The target is a transposase putative helix-turn-helix domain-containing protein from Oscillatoriophycideae.

Target sequence: MEKAYSFRFYPTPKQESLLRRTLGCVRLVYNKALHERTQAWYKKQERVGYAQTSSMLTEWKKQEELDFLNEVSCVPLQQGLRHLQTAFTISALLGSV

Starting antibody Fv, each chain numbered sequentially: VH: QVQLVQSGAEVKKPGSSVKVSCKASGGSLGYSPVSWVRQAPGQGLEWMGWIRSITGVINYAQKFQGRVIITADESSNTAYMELNSLKSEDTAVYYCAKRGGVPTSGYGYTPRPGEYIWGQGTMVTVSS VL: DIVLTQTPLSLPVSLGDQASISCRSSQSLVDSNGDNMLHWYLQKPGQSPKLLIYKASNRASGVPDRFSGSGSGTDFTLKISRVEAEDLGVYFCSQDVKKYILTFGAGTKLELK

In silico complex, binder last:
Amino acid sequence: MEKAYSFRFYPTPKQESLLRRTLGCVRLVYNKALHERTQAWYKKQERVGYAQTSSMLTEWKKQEELDFLNEVSCVPLQQGLRHLQTAFTISALLGSV
Amino acid sequence: QVQLVQSGAEVKKPGSSVKVSCKASGGSLGYSPVSWVRQAPGQGLEWMGWIRSITGVINYAQKFQGRVIITADESSNTAYMELNSLKSEDTAVYYCAKRGGVPTSGYGYTPRPGEYIWGQGTMVTVSS
Amino acid sequence: DIVLTQTPLSLPVSLGDQASISCRSSQSLVDSNGDNMLHWYLQKPGQSPKLLIYKASNRASGVPDRFSGSGSGTDFTLKISRVEAEDLGVYFCSQDVKKYILTFGAGTKLELK
Repeated sequence: MEKAYSFRFYPTPKQESLLRRTLGCVRLVYNKALHERTQAWYKKQERVGYAQTSSMLTEWKKQEELDFLNEVSCVPLQQGLRHLQTAFTISALLGSV
Repeated sequence: QVQLVQSGAEVKKPGSSVKVSCKASGGSLGYSPVSWVRQAPGQGLEWMGWIRSITGVINYAQKFQGRVIITADESSNTAYMELNSLKSEDTAVYYCAKRGGVPTSGYGYTPRPGEYIWGQGTMVTVSS
Repeated sequence: DIVLTQTPLSLPVSLGDQASISCRSSQSLVDSNGDNMLHWYLQKPGQSPKLLIYKASNRASGVPDRFSGSGSGTDFTLKISRVEAEDLGVYFCSQDVKKYILTFGAGTKLELK
């Protein structure tokens, strides 16, 4: 019996909406940052890391088309950028190992 | 260059519902909201609400709260507006619209103030 | 809710006349950047609205210089120095101080006497 985990949770309609909005924004930020890092490398041979993508996120939040990113917590958005950095680091380590 | 293409004219009886579609062509619905605006014959423009399809966030005008349902389907690149419990005063042309704008540098986007991309309009006639 | 009141609601003219349309707002239309977020549109029969003037005084691309906008805060005016046949139709003021939430004036029908 146990504790099972239950899982779980039956979010209210409001909680479900917040989760969906947050995940949509995280997906957008991750994919946009991935595009920017990839383009910087292929076009200019520039390495763009977390600090640069975090700065880009700040600028994106100022744009009218993207200002909805201010409607969610910045923590998940920044974590998306850190996960992107980790993915690049793991890819480089696997290539050397 | 996005174009908004709406579903065709409809004739409805009082008490029924209508669902108007608005499909983005030549691009996607994008990140900005799709707004719904109606205009009764000989009358002004009346904002009904908007939806941001990527997040599912919706904002309804208070007049239509409870009667209008605005949705979007990202897979078909289409927004919808459904109006329930139709009355003769709901006879109008229904428009979808979204902000226009111009991309700038690789990080930026500059909306043109006041500029909207409008669908062609959908005439909905409510009569017995 | 912001309310926009247009006067007059009907404006009969002869071609070549000067025309003036007023839009008054129940609240200031100045946004956080100091811009007056009041826009003017012309709608011809069977068509969607076309932007004429944005941010109170700036002509949109392709709009003739006989159209001018003025005003700030709560009081705004659209002027047409010489009305031409293509200018006939319904003029709306509109505001979007809060993004994506639109309100419109009731419209001013510019028509021949």

All the structures and outcomes here come from computation, and none from experiment.

## Step 1: Two tyrosines

We begin with heavy-chain Y31V + Y107E, and the modelled interface improves. In CDR-H1, valine covers the same hydrophobic target residues as tyrosine did: L28, L66 and F68. In CDR-H3, E107 reaches target L28, where tyrosine had no stable contact. Heavy-chain R99, Y109 and P111 also engage target E65, R99 through a salt bridge. The loop may be settling closer, though we cannot credit either swap alone. This becomes the parent, the design we build on.

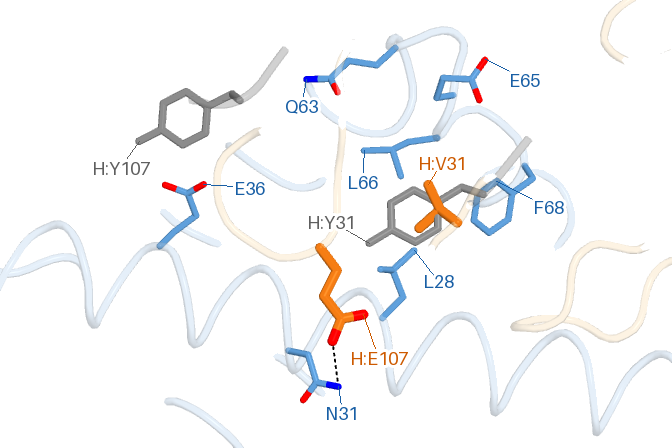
Heavy-chain Y31V + Y107E near target L28, E65, L66 and F68, with old side chains gray, new ones orange and target residues blue. Throughout, dashed lines are the polar contacts of just the one model drawn; the discussion ignores those that don't recur across predictions.

## Step 2: Hydroxyls to acids

With heavy-chain T55D + S105E, predicted binding is weaker. D55 in CDR-H2 still lies against target R21 and F68, but its charge sits near target E71, which probably repels it. E105 loses serine's hydrogen bonds to target K32 and E36. A new salt bridge from heavy-chain R52 to E71 apparently cannot compensate, and the parent stays.

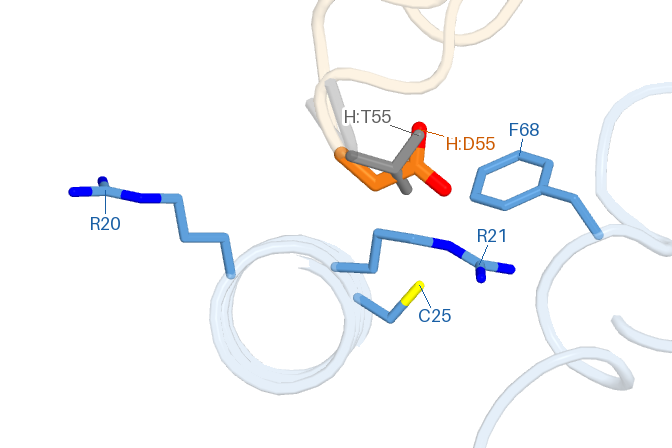
Heavy-chain T55D beside target R20, R21, C25 and F68.

## Step 3: Positions 31 and 109

Heavy-chain V31Y + Y109S ranks worse than the parent. The restored tyrosine meets the same hydrophobic patch as valine. Serine, however, loses Y109's hydrogen bond and packing with target E65, and heavy-chain R99 and light-chain Y100 lose their bonds to that glutamate too. Either the thinner polar network or the bulk at 31 could be responsible. We keep neither swap.

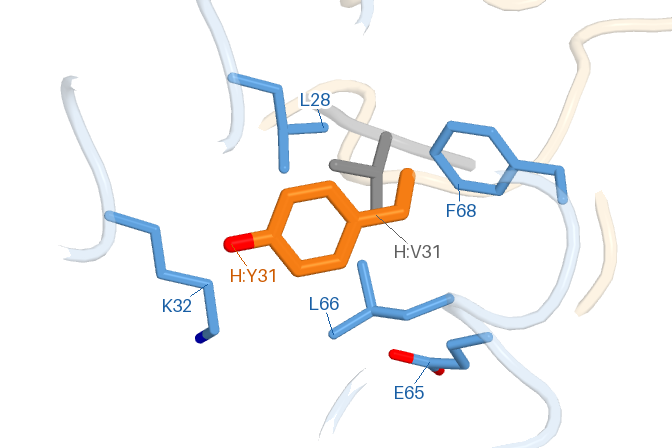
Heavy-chain V31Y near target L28, L66 and F68.

## Step 4: A swap in each chain

Pair heavy-chain G56E with light-chain Y100L, and the modelled interface deteriorates. E56 forms a salt bridge with target R20, which glycine only grazed. But leucine in CDR-L3, lacking tyrosine's ring and hydroxyl, lets go of target E65, and light-chain K99 loses its hydrogen bond to the backbone of target E64. The losses seem to outweigh the gain, so the parent stands.

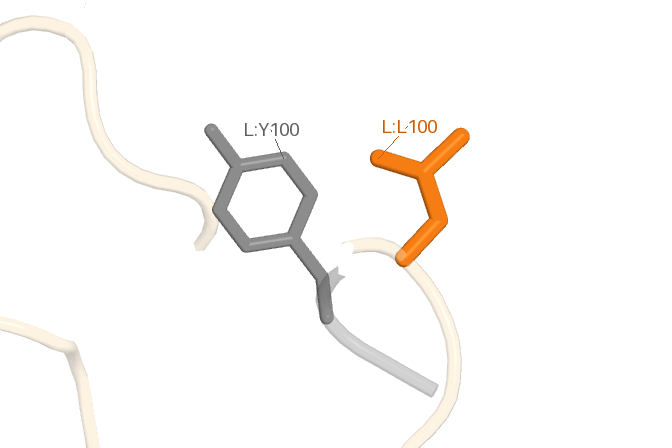
Light-chain Y100L, with the old binder laid onto the new pose and no target residue close enough to draw.

## Step 5: Two leucines and a glycine

Heavy-chain G30L + P103G + T104L is more likely to bind, by the model. None of the old residues held a stable contact. Now L104 rests against target R27, while L30 brushes R27 and G103 brushes target L28. Arginine's long hydrocarbon stem offers a reasonable surface for leucine, and glycine may let the loop adjust. Heavy-chain V31 leaves target L66 and heavy-chain Y109 leaves target E65, so those contacts appear dispensable. All three swaps enter the parent.

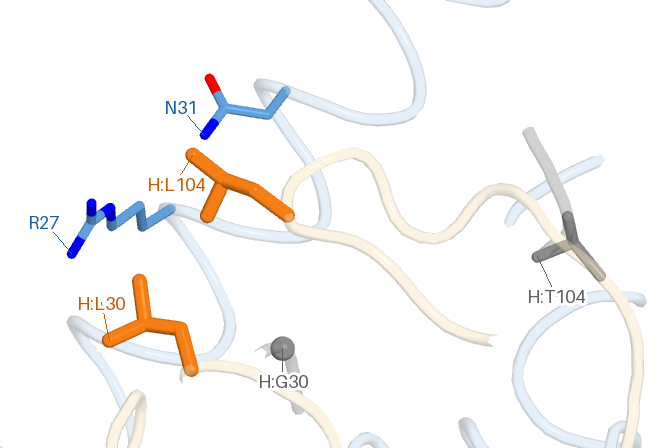
Heavy-chain T104L and G30L near target R27 and N31, with the old binder laid onto the new pose.

## Step 6: Positions 56 and 99

Predicted binding weakens with heavy-chain G56I + R99G. Isoleucine only skims target R20, as glycine did. Removing the arginine from CDR-H3 erases its salt bridges to target E64 and E65, the likelier cause given how acidic this target loop is. We return to the parent.

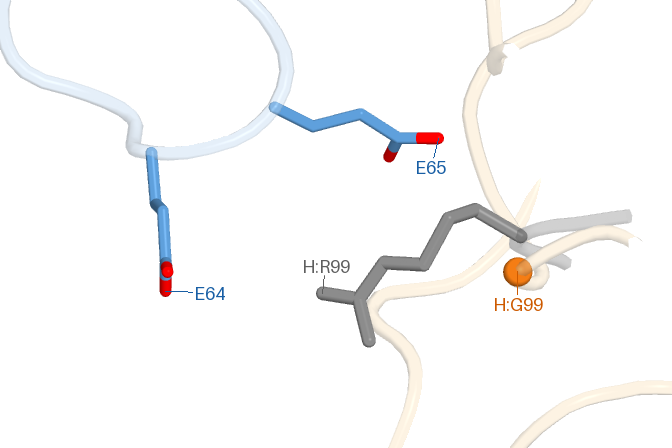
Heavy-chain R99G beside target E64 and E65.

## Step 7: Positions 53 and 111

Next comes heavy-chain S53I + P111T, which ranks better. Position 53 has no lasting target contact before or after, and threonine gives up proline's packing on target E65. Heavy-chain I54 gains target F68, while heavy-chain V31 loses target L28 and heavy-chain R99 loses its bridge to E65. The contacts don't clearly explain the gain; loop shape may matter. Both swaps carry forward.

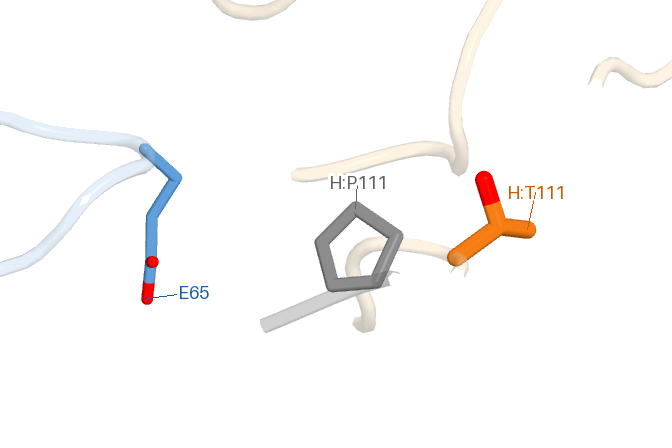
Heavy-chain P111T beside target E65.

## Step 8: Hydroxyls to amides

Heavy-chain S105N + T110Q leaves predicted binding about the same. Position 105 still meets target H35, and 110 still meets target E65, so these polar side chains seem roughly interchangeable. Heavy-chain E107 also reaches H35, without evident benefit. The parent is unchanged.

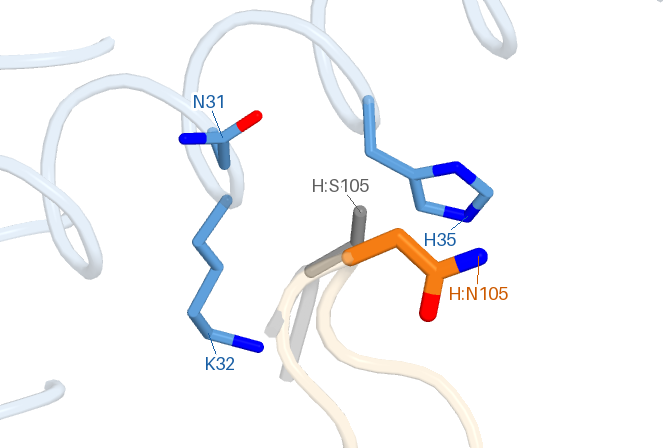
Heavy-chain S105N near target N31, K32 and H35.

## Step 9: Phenylalanine and proline

By the model, heavy-chain R99F + S105P is less likely to bind. Phenylalanine leans on target E65 but cannot replace arginine's salt bridge to target E64. Proline keeps serine's contact with target H35. Meanwhile heavy-chain I54 slips off target F68 and heavy-chain L104 off target R27, so lost charge pairing and lost packing may both contribute. We discard the pair.

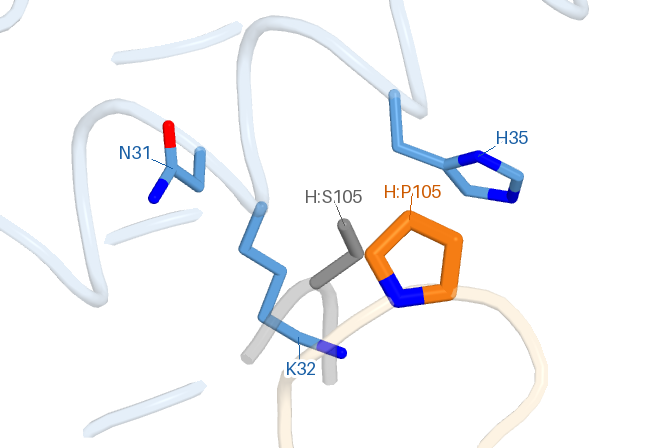
Heavy-chain S105P near target N31, K32 and H35.

## Step 10: Positions 52 and 102

Heavy-chain R52V + V102K ranks far worse. In the parent, R52 in CDR-H2 lies against target F68, and V102 has no settled contact. The variant cannot be placed reliably on the target, so we have no new contacts to read. Valine may be too short to cover the ring, or the lysine may disturb CDR-H3. The parent remains.

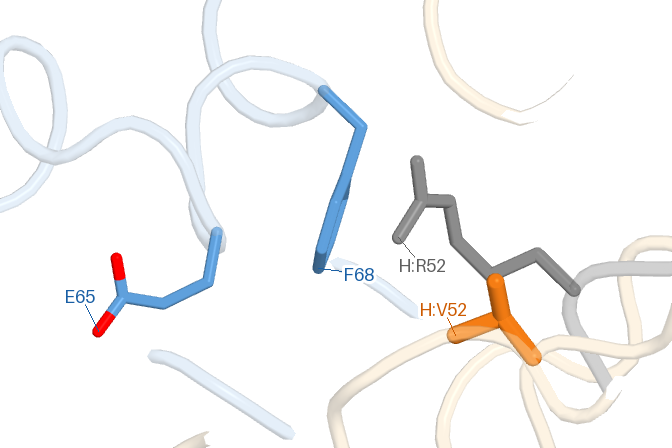
Heavy-chain R52V with target E65 and F68.

## Step 11: Lysine and isoleucine

With heavy-chain R52K + L104I, predicted binding is far weaker. The parent's R52 contacts target F68, and its L104 contacts target R27 and N31; the variant again has no trustworthy pose. Charge and hydrophobicity are preserved, which suggests that shape matters: arginine's flat guanidinium group, leucine's branching, or both. Neither swap is kept.

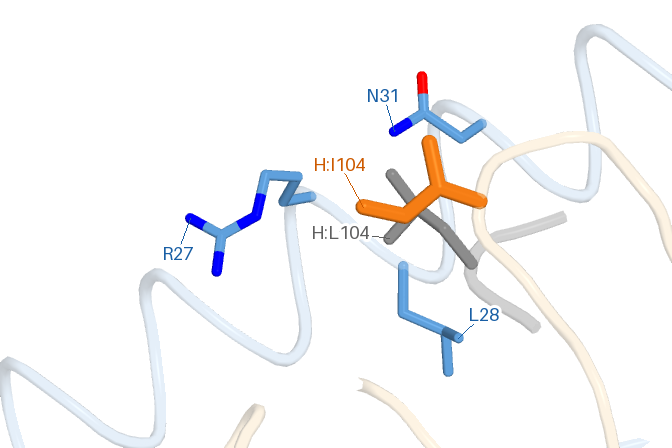
Heavy-chain L104I with target R27, L28 and N31.

## Step 12: Positions 55 and 103

Heavy-chain T55L + G103R makes the modelled interface deteriorate sharply. Leucine retains threonine's contacts with target R21 and F68 and adds G24, while arginine loses glycine's light touch on target L28. Their heavy-chain neighbours come loose, I54 from target F68 and L104 from target R27 and N31. Perhaps the added bulk displaces both loops. We stay with the parent.

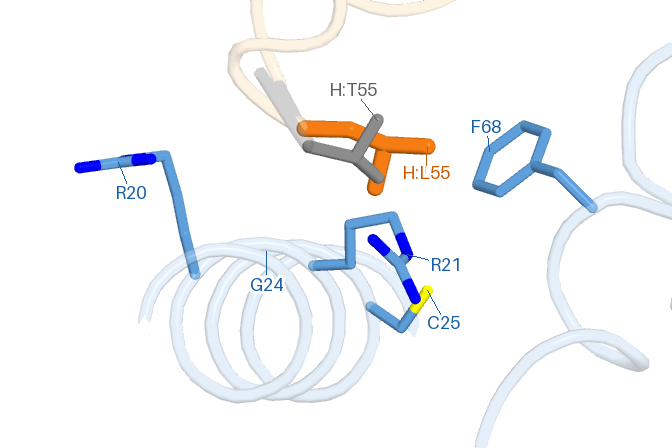
Heavy-chain T55L near target R21, G24 and F68.

## Step 13: Positions 52, 99 and 104

The triple swap heavy-chain R52L + R99Y + L104W is far less likely to bind, by the model. It replaces residues that pack on target F68, pair with target E64, and cover target R27 and N31. With no dependable pose we cannot apportion the damage, although every variant lacking R52 shares this result. The parent holds.

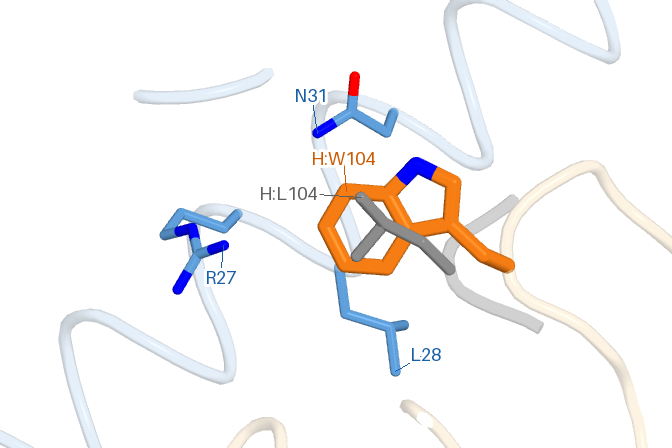
Heavy-chain L104W with target R27, L28 and N31.

## Step 14: Aspartate and tyrosine

Heavy-chain L30D + S105Y ranks far below the parent. Aspartate loses leucine's faint contact with target R27 and forms no salt bridge, despite the opposite charge. Tyrosine keeps target H35, adds a backbone hydrogen bond there and reaches target N31, which heavy-chain L104 loses. The ring may be crowding out that leucine, though the contacts hardly explain so large a drop. We set both swaps aside.

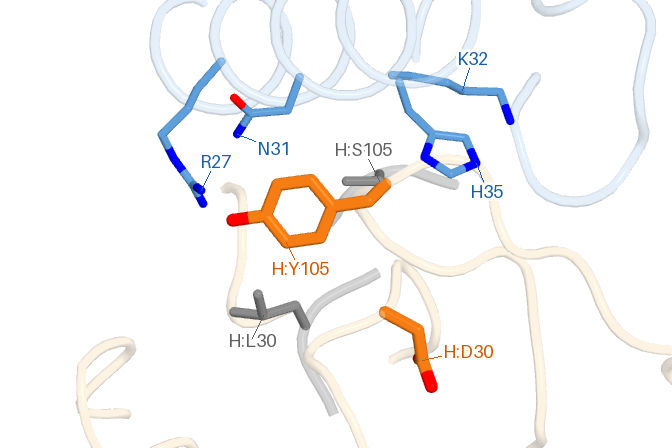
Heavy-chain L30D + S105Y near target R27, N31, K32 and H35.

## Step 15: Positions 99 and 106

For heavy-chain R99F + G106N, predicted binding is much weaker. Position 99 trades its salt bridge to target E64 for a glancing contact with E65. Asparagine brushes target H35, whereas glycine brushed K32, and heavy-chain L104 shifts from target R27 and N31 to L28. A reshaped loop may compound the missing charge. We keep the parent.

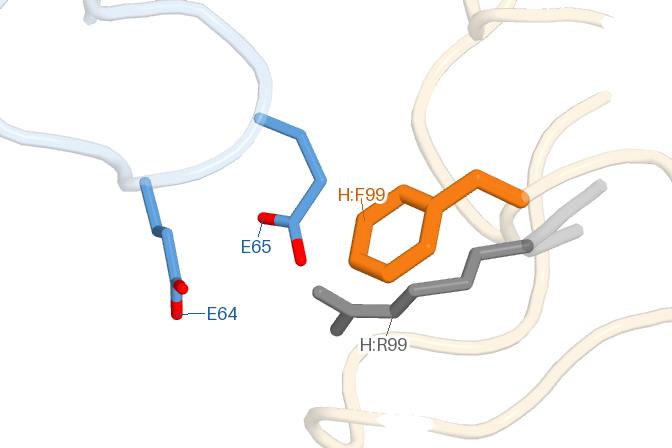
Heavy-chain R99F beside target E64 and E65.

## What this target wants

The best design comes from step 7 and ranks far better than the start. It carries heavy-chain G30L + Y31V + S53I + P103G + T104L + Y107E + P111T.

Final sequence: VH: QVQLVQSGAEVKKPGSSVKVSCKASGGSLLVSPVSWVRQAPGQGLEWMGWIRIITGVINYAQKFQGRVIITADESSNTAYMELNSLKSEDTAVYYCAKRGGVGLSGEGYTTRPGEYIWGQGTMVTVSS VL: DIVLTQTPLSLPVSLGDQASISCRSSQSLVDSNGDNMLHWYLQKPGQSPKLLIYKASNRASGVPDRFSGSGSGTDFTLKISRVEAEDLGVYFCSQDVKKYILTFGAGTKLELK

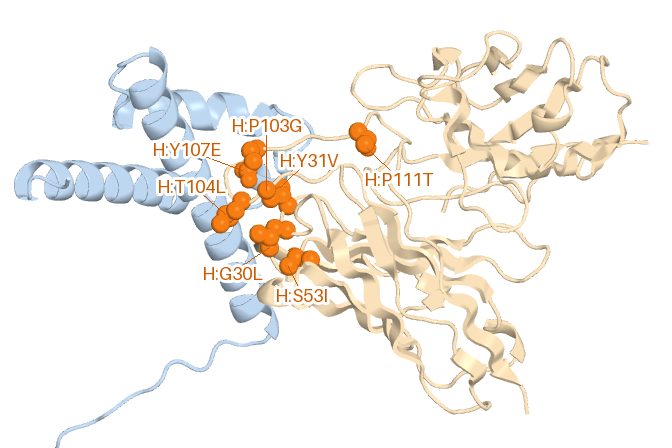
The final complex, with the target pale blue, the binder pale orange and side chains that differ from the start as orange spheres.

The predictions favor close packing around target F68, supplied by heavy-chain V31, R52, I54 and T55: modest, uncharged side chains alongside an arginine. Heavy-chain I54 also covers target G24 and L28, while heavy-chain T55 and V57 meet target R21.

At target R27 and N31, they favor leucine at heavy-chain 104, with heavy-chain framework E74 pairing with R27. A small polar residue, serine or asparagine, suits heavy-chain 105 against target H35. The target's acidic stretch calls for positive partners: heavy-chain R99 for E64 and light-chain K99 for D67.

The predictions argue against replacing heavy-chain R52 or R99, placing an acid near target E71, or adding bulk that may dislodge heavy-chain L104. Because the swaps always come in groups, these preferences are inferences, best supported where a pattern repeats.